The binder covers a largely helical patch of a TfoX N-terminal domain-containing protein from Tersicoccus. The patch joins the start of the target chain to a loop and helix near its far end, mixing hydrophobic side chains with polar and charged ones. Every structure and binding effect described here is a computational prediction, not a measurement.

Target sequence: MDVEALVTQLAVDLQGEGVTTGEAFGGSGLFVAGHPFACLNGDTMAFRLGRNTAAARDALALEGSGDFSPAGDGVVETGWVAVPVEQVSEWNRLAEAALRNVRG

The starting binder is a nanobody: QVQLVESGGGLVQAGGSLRLSCAASGSISSRYVMGWYRQAPGKQRELVATIFSSGFILYADSVKGRFTISRDNAKNTVYLQMNSLKPEDTAVYYCRHTSLLSDTSASYWGQGTQVTVSS

The two are predicted to dock like this:
């Protein structure tokens, strides 16, 4: 899967919102005002949806989704949900939700 | 609600071609994603190709260069042109439609269509 191309496309779609690309957690990430809100980790995309939010619960209900452990060592990033590429149809919506969470 | 009708599957010799169709009907959101998944016996369902309402397209590495996803918006139909078919492409192919709403989504699956590639 060319998931890197999707991250680039998401940044283009959201550039009117002040979104830029950069490296987060060793992978391609989306940033607003210098803060990451989404990033790639292999064939998984993680979204900064906030701890105990409705958006986070919604994302966790997607098959194959779970806590984000960027180093793969069981240490999780609080407020991030990892969503596998099999749920790629959700990634645009989840990127927008993560953007709203970071701004608001 | 969205209903999906898949068609175009069948038996074909290796090196042959097939074209799958997925017609969507019902309450179609202005924002949606459609895609093709497949499941071979004893394997997990895998993503094959996705087309976003923006027109952006993703392919699995195993099908890139051989398969082409396309869309006819007037018919609410997505196609998968499968060329240079291999026995390992044998699977049930499923269409998925994901409607994107403000705060949530809804996913719908077709019934599946069998593709069998003989050597």

Numbering runs sequentially along each chain rather than following an antibody scheme. At the outset, the binder's CDR2 lies against target M1, D2, A5, L6, Q9, V88 and N92, while CDR3 follows the stretch from E86 to R93. Each step makes one swap in the running best.

## Step 1: L58F

Problem: What does an aromatic ring do at binder L58, in CDR2?

Solution: L58F is predicted to impair binding. Leucine packs against target M1 and D2, whereas phenylalanine leaves M1 and touches D2, V3, L6 and V85. Binder L47 and D61 also lose M1, and T50 loses target V88. The bulkier ring probably unsettles its neighbors, so leucine stays.

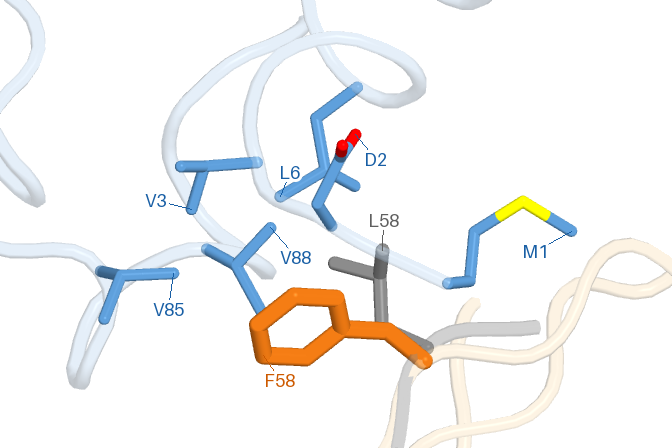
L58F beside target M1, D2, V3, L6, V85 and V88, with the old side chain gray, the new one orange and target residues blue. Only one of the repeated predictions is pictured each time, with dashes for its possible hydrogen bonds; the description keeps to bonds found in a majority of the models.

## Step 2: S107N

Problem: How does a longer polar side chain fare at binder S107, in CDR3?

Solution: S107N is computed to be favorable and enters the running best. Serine only grazes target E90, but asparagine forms a hydrogen bond with it, plausibly because the amide reaches farther. Binder T104 also gains a hydrogen bond to target D58.

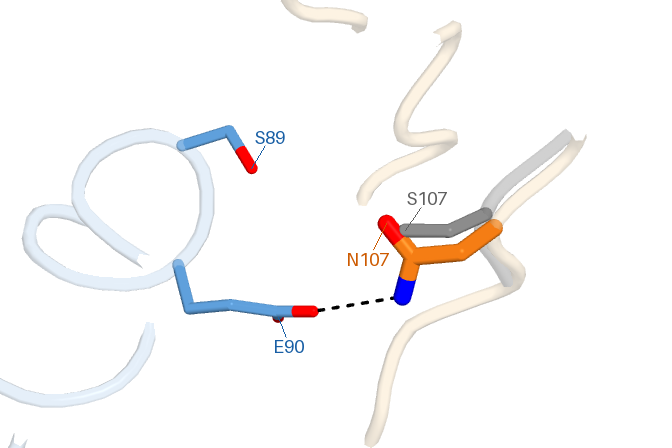
S107N with target S89 and E90.

## Step 3: S99D

Problem: What follows from a negative charge at binder S99, in CDR3?

Solution: S99D is inferior by the score and is dropped. Neither residue has a lasting contact with the target, so the contacts do not explain the result.

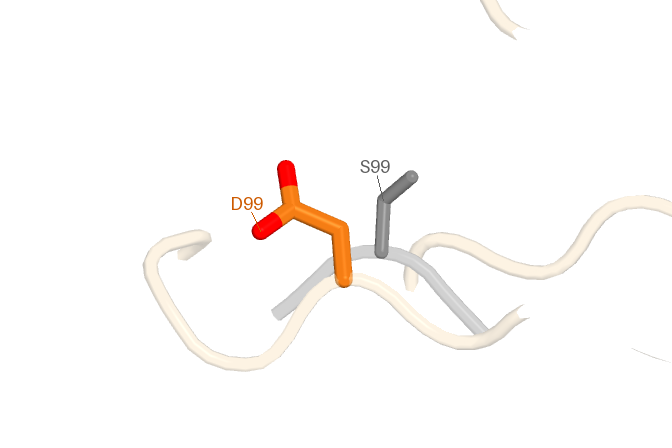
S99D, with no target residue near enough to draw.

## Step 4: L100T

Problem: Does it matter if binder L100, in CDR3, becomes smaller and more polar?

Solution: L100T leaves predicted binding about the same. Threonine rests against target R93 just as leucine does, suggesting that this contact does not need a large hydrophobic group. The running best keeps leucine.

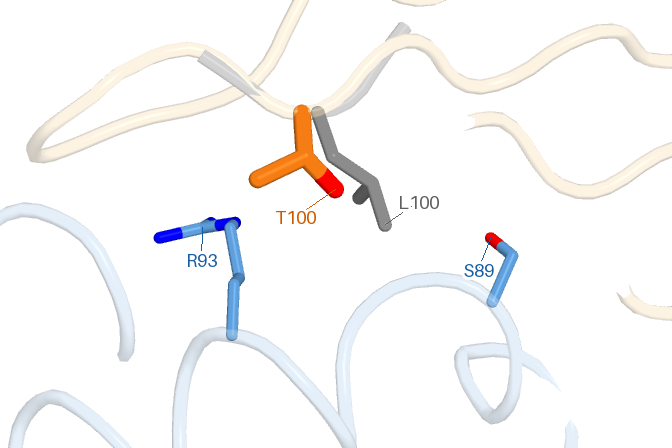
L100T with target S89 and R93.

## Step 5: S105N

Problem: What happens when binder S105, in CDR3, grows into an amide?

Solution: S105N is predicted to diminish binding sharply. Serine forms hydrogen bonds with target E90 and R93. Asparagine keeps the E90 bond and still leans on R93, but trades the R93 bond for one to the S89 backbone. The binder also loses contacts from T50 to V88, L100 to R93 and T104 to D58. The site appears to suit the compact serine, which stays.

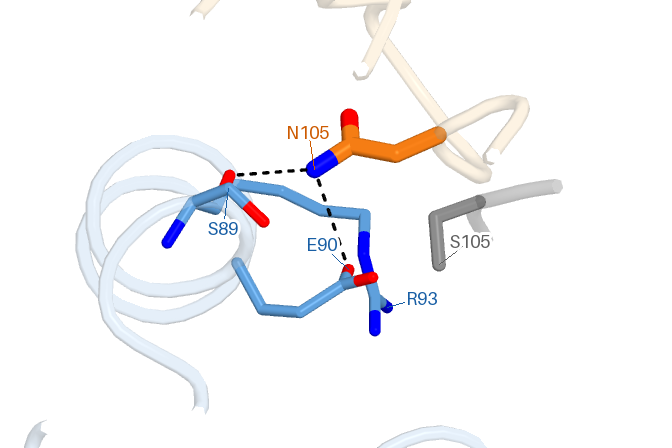
S105N with target S89, E90 and R93.

## Step 6: N107H

Problem: How does histidine compare with asparagine at binder position 107?

Solution: N107H is far less likely to bind, by the model, and is set aside. Histidine retains the hydrogen bond to target E90 and packs against it too. However, binder R96 loses its salt bridge to E90, L58 leaves target V88, and T104 loses its bond to D58. The ring may disturb the arrangement around E90.

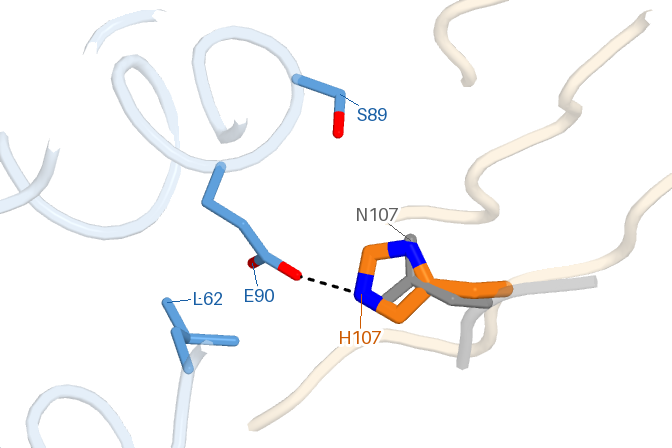
N107H with target L62, S89 and E90.

## Step 7: R96G

Problem: What is the effect of removing the side chain of binder R96, at the base of CDR3?

Solution: R96G is computed to be strongly unfavorable. Arginine forms hydrogen bonds with the target's E86 backbone and Q87, plus a salt bridge with E90. Glycine can supply no such side-chain contacts and may also loosen the loop, though the variant yields no reliable complex to inspect. Arginine remains.

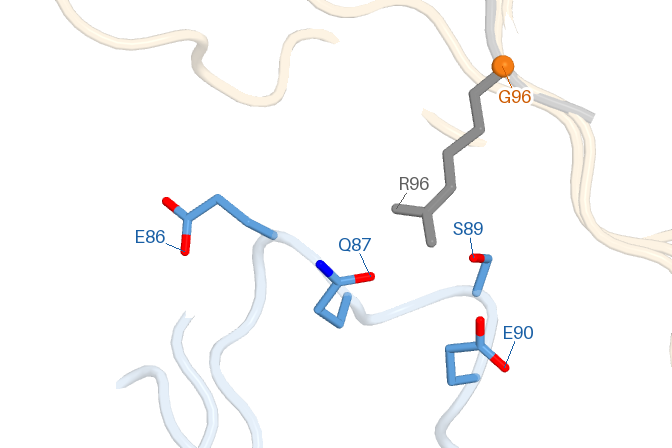
R96G laid onto the earlier design's pose, with target E86, Q87, S89 and E90.

## Step 8: N107A

Problem: What does a small nonpolar residue do at binder position 107?

Solution: N107A is predicted to impair binding severely. Alanine cannot make the hydrogen bond to target E90 and hardly reaches it. Binder T50 and L58 lose target V88, L100 moves from R93 to N92, and D103 gains a backbone bond to R93. Taken with serine and histidine, this suggests the site wants a hydrogen bond donor of the right size, and asparagine stays.

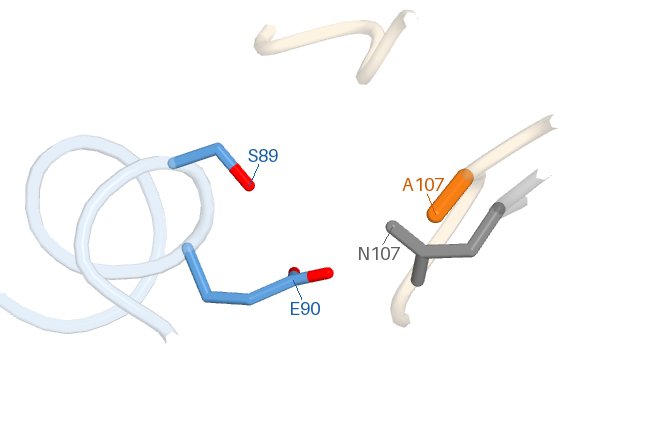
N107A with target S89 and E90.

## Step 9: L58R

Problem: How does a long, positive side chain fare at binder position 58?

Solution: L58R is far inferior by the score and is discarded. Leucine sits against target M1, D2 and V88, while the arginine variant cannot be placed with confidence. Although D2 is acidic, the surroundings are largely hydrophobic. Both replacements tried here are larger than leucine, so crowding is a plausible cause, perhaps compounded by burying a charge.

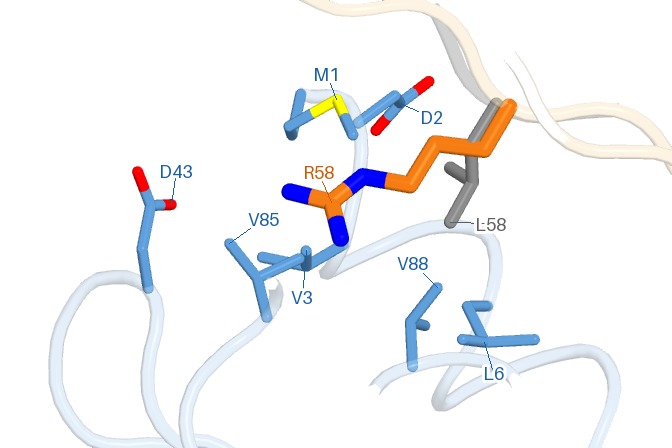
L58R laid onto the earlier design's pose, with target M1, D2, V3, L6, D43, V85 and V88.

## Step 10: L100E

Problem: What changes with an acidic side chain at binder position 100?

Solution: L100E is predicted to boost binding and joins S107N in the running best. Packing against target R93 gives way to a hydrogen bond with N92. The positive R93 nearby may also suit glutamate, though no salt bridge appears.

Elsewhere, binder D103 gains a backbone bond to R93, L58 shifts from target V88 to L6, and T98 loses its bond to S89. Binder T104 now packs against target D58 instead of bonding to it.

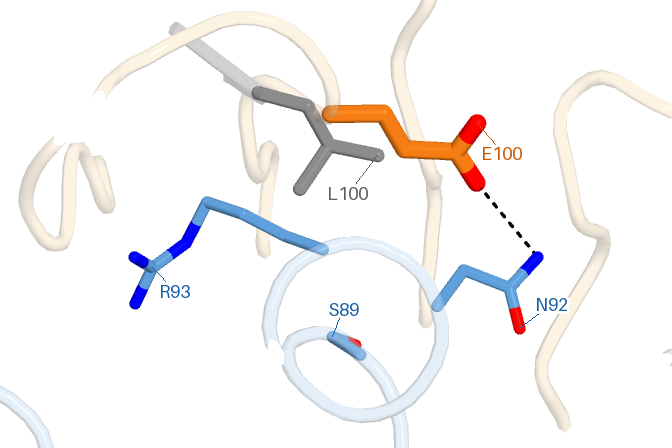
L100E with target S89, N92 and R93.

## Step 11: D103Q

Problem: Does the charge on binder D103, in CDR3, matter?

Solution: D103Q is computed to be roughly neutral, so aspartate stays. Both residues bond to target R93 through their own backbone, which may explain the tolerance. Binder R96 and T98 gain bonds to target S89, and E100 packs against N92, without a net benefit.

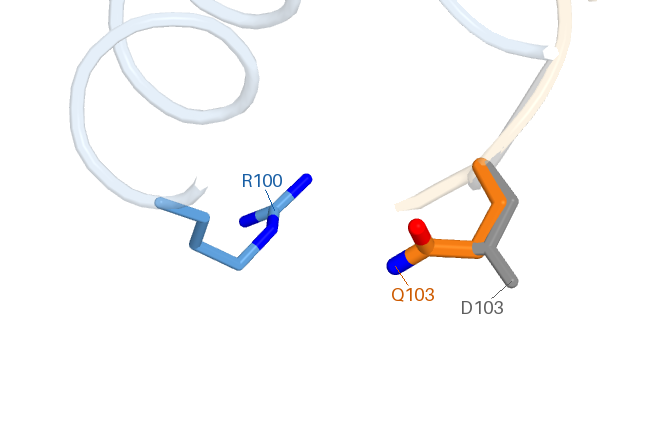
D103Q with target R100.

## Step 12: F56L

Problem: How does an aliphatic side chain compare with the ring of binder F56, in CDR2?

Solution: F56L is about as likely to bind, by the model. Leucine covers target A5, L6 and Q9 as phenylalanine does, so hydrophobic coverage seems to count for more than aromaticity. Binder S54 picks up Q9, R96 and T98 bond to S89, and L58 loses D2. Phenylalanine is retained.

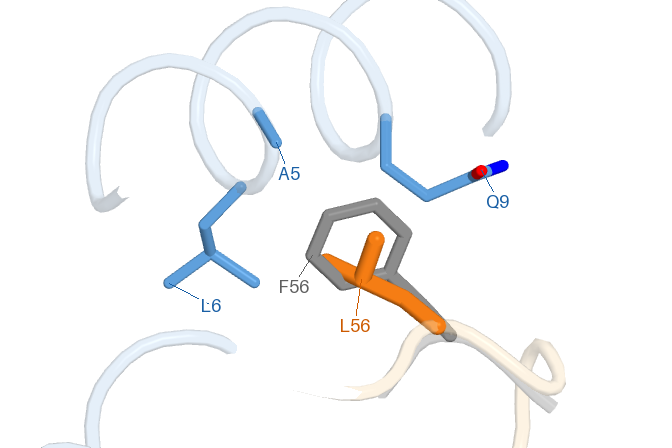
F56L with target A5, L6 and Q9.

## Step 13: F52H

Problem: What does a polar ring do at binder F52, also in CDR2?

Solution: F52H is predicted to diminish binding greatly and is not kept. Phenylalanine lies against target L6, V88 and N92, spanning the two helices. The histidine variant has no dependable bound structure, but a smaller, more polar ring is presumably a poor match for L6 and V88.

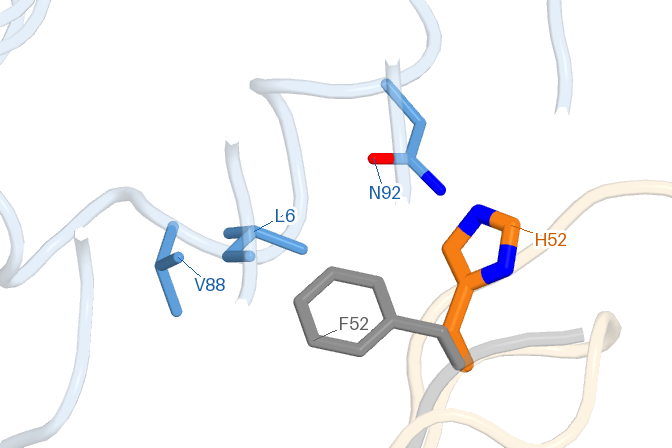
F52H laid onto the earlier design's pose, with target L6, V88 and N92.

## Step 14: T104Y

Problem: What comes of a large aromatic residue at binder T104, in CDR3?

Solution: T104Y is about level by the score, and threonine stays. Threonine packs against target D58, whereas tyrosine merely brushes D58 and R93. Binder D103 gains a salt bridge to target R100, and binder E100 packs against N92, which may offset the lost contact.

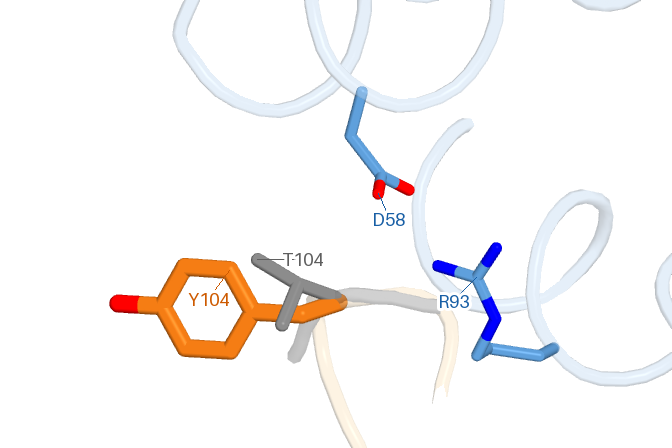
T104Y with target D58 and R93.

## Step 15: L101S

Problem: How does serine fare in place of binder L101, in CDR3?

Solution: L101S is computed to be unfavorable. Leucine has no persistent target contact, and serine only skims R93 and E96. Binder E100 keeps touching N92 but loses its hydrogen bond, and D103 loses its backbone bond to R93. Binder S102 gains E96, while L58 moves from L6 to V88. Leucine, which stays, may help by shaping the loop.

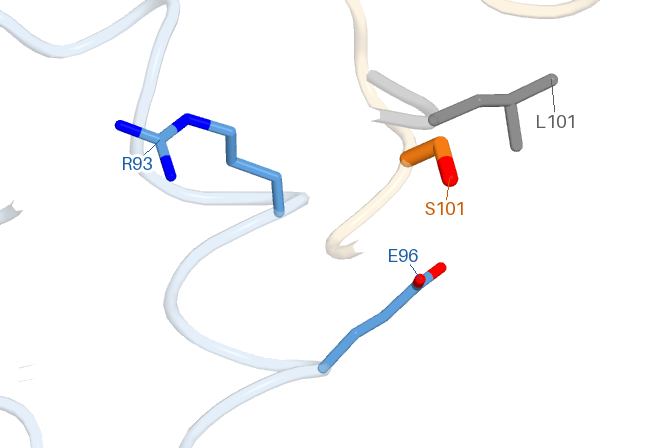
L101S with target R93 and E96.

## Step 16: E100N

Problem: How does a shorter, neutral side chain compare with binder E100?

Solution: E100N is less likely to bind, by the model, so glutamate is kept. Asparagine gives up the bond to target N92 and rests on R93, as leucine and threonine did. Binder L58 loses L6 and S105 loses its backbone bond to D58, while T98, S102 and T104 gain hydrogen bonds. Polarity alone seems insufficient here, and glutamate's reach, charge or both may matter.

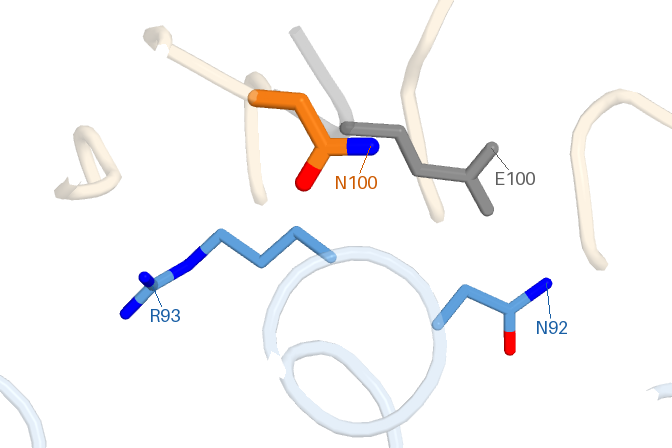
E100N with target N92 and R93.

## Step 17: V33I

Problem: What does one extra carbon do at binder V33, in CDR1?

Solution: V33I is predicted to impair binding, and valine stays. Both residues pack against target S89, but with isoleucine, binder E100 loses its bond to N92 and S105 its backbone bond to D58. Binder T104 trades packing on D58 for a hydrogen bond, T98 bonds to S89, and L47 reaches V85. The added bulk may nudge CDR3 out of place.

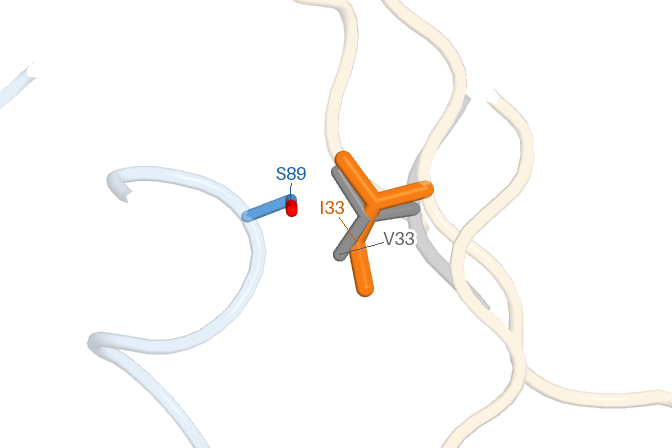
V33I with target S89.

## What this target wants

The best design overall carries S107N and L100E. It is far superior to the start by the score, and its interface is predicted with confidence.

Final sequence: QVQLVESGGGLVQAGGSLRLSCAASGSISSRYVMGWYRQAPGKQRELVATIFSSGFILYADSVKGRFTISRDNAKNTVYLQMNSLKPEDTAVYYCRHTSELSDTSANYWGQGTQVTVSS

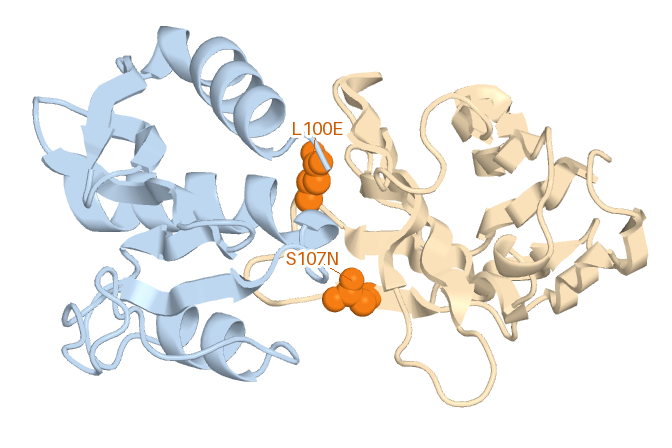
The final complex, with the target pale blue, the binder pale orange and side chains that differ from the start as orange spheres.

Over target M1, A5, L6 and V88, the predictions favor well-fitted hydrophobic side chains: phenylalanine at binder position 52, leucine at 58, and either at 56. Around target E90, they favor arginine at binder 96 for a salt bridge, with serine at 105 and asparagine at 107 as hydrogen bond donors. Glutamate is preferred at binder 100, where it reaches target N92. Binder R31 pairs with target E96, and framework residues Y37, R45, L47 and D61 add contacts, though none of these is tested by a swap.

The predictions disfavor extra bulk at binder 33, 58 and 105, histidine at 52 or 107, and stripping the side chain back at 96 or 107. Binder 103 and 104 tolerate the swaps tried, while S99 and L101 are better left alone despite lacking stable target contacts.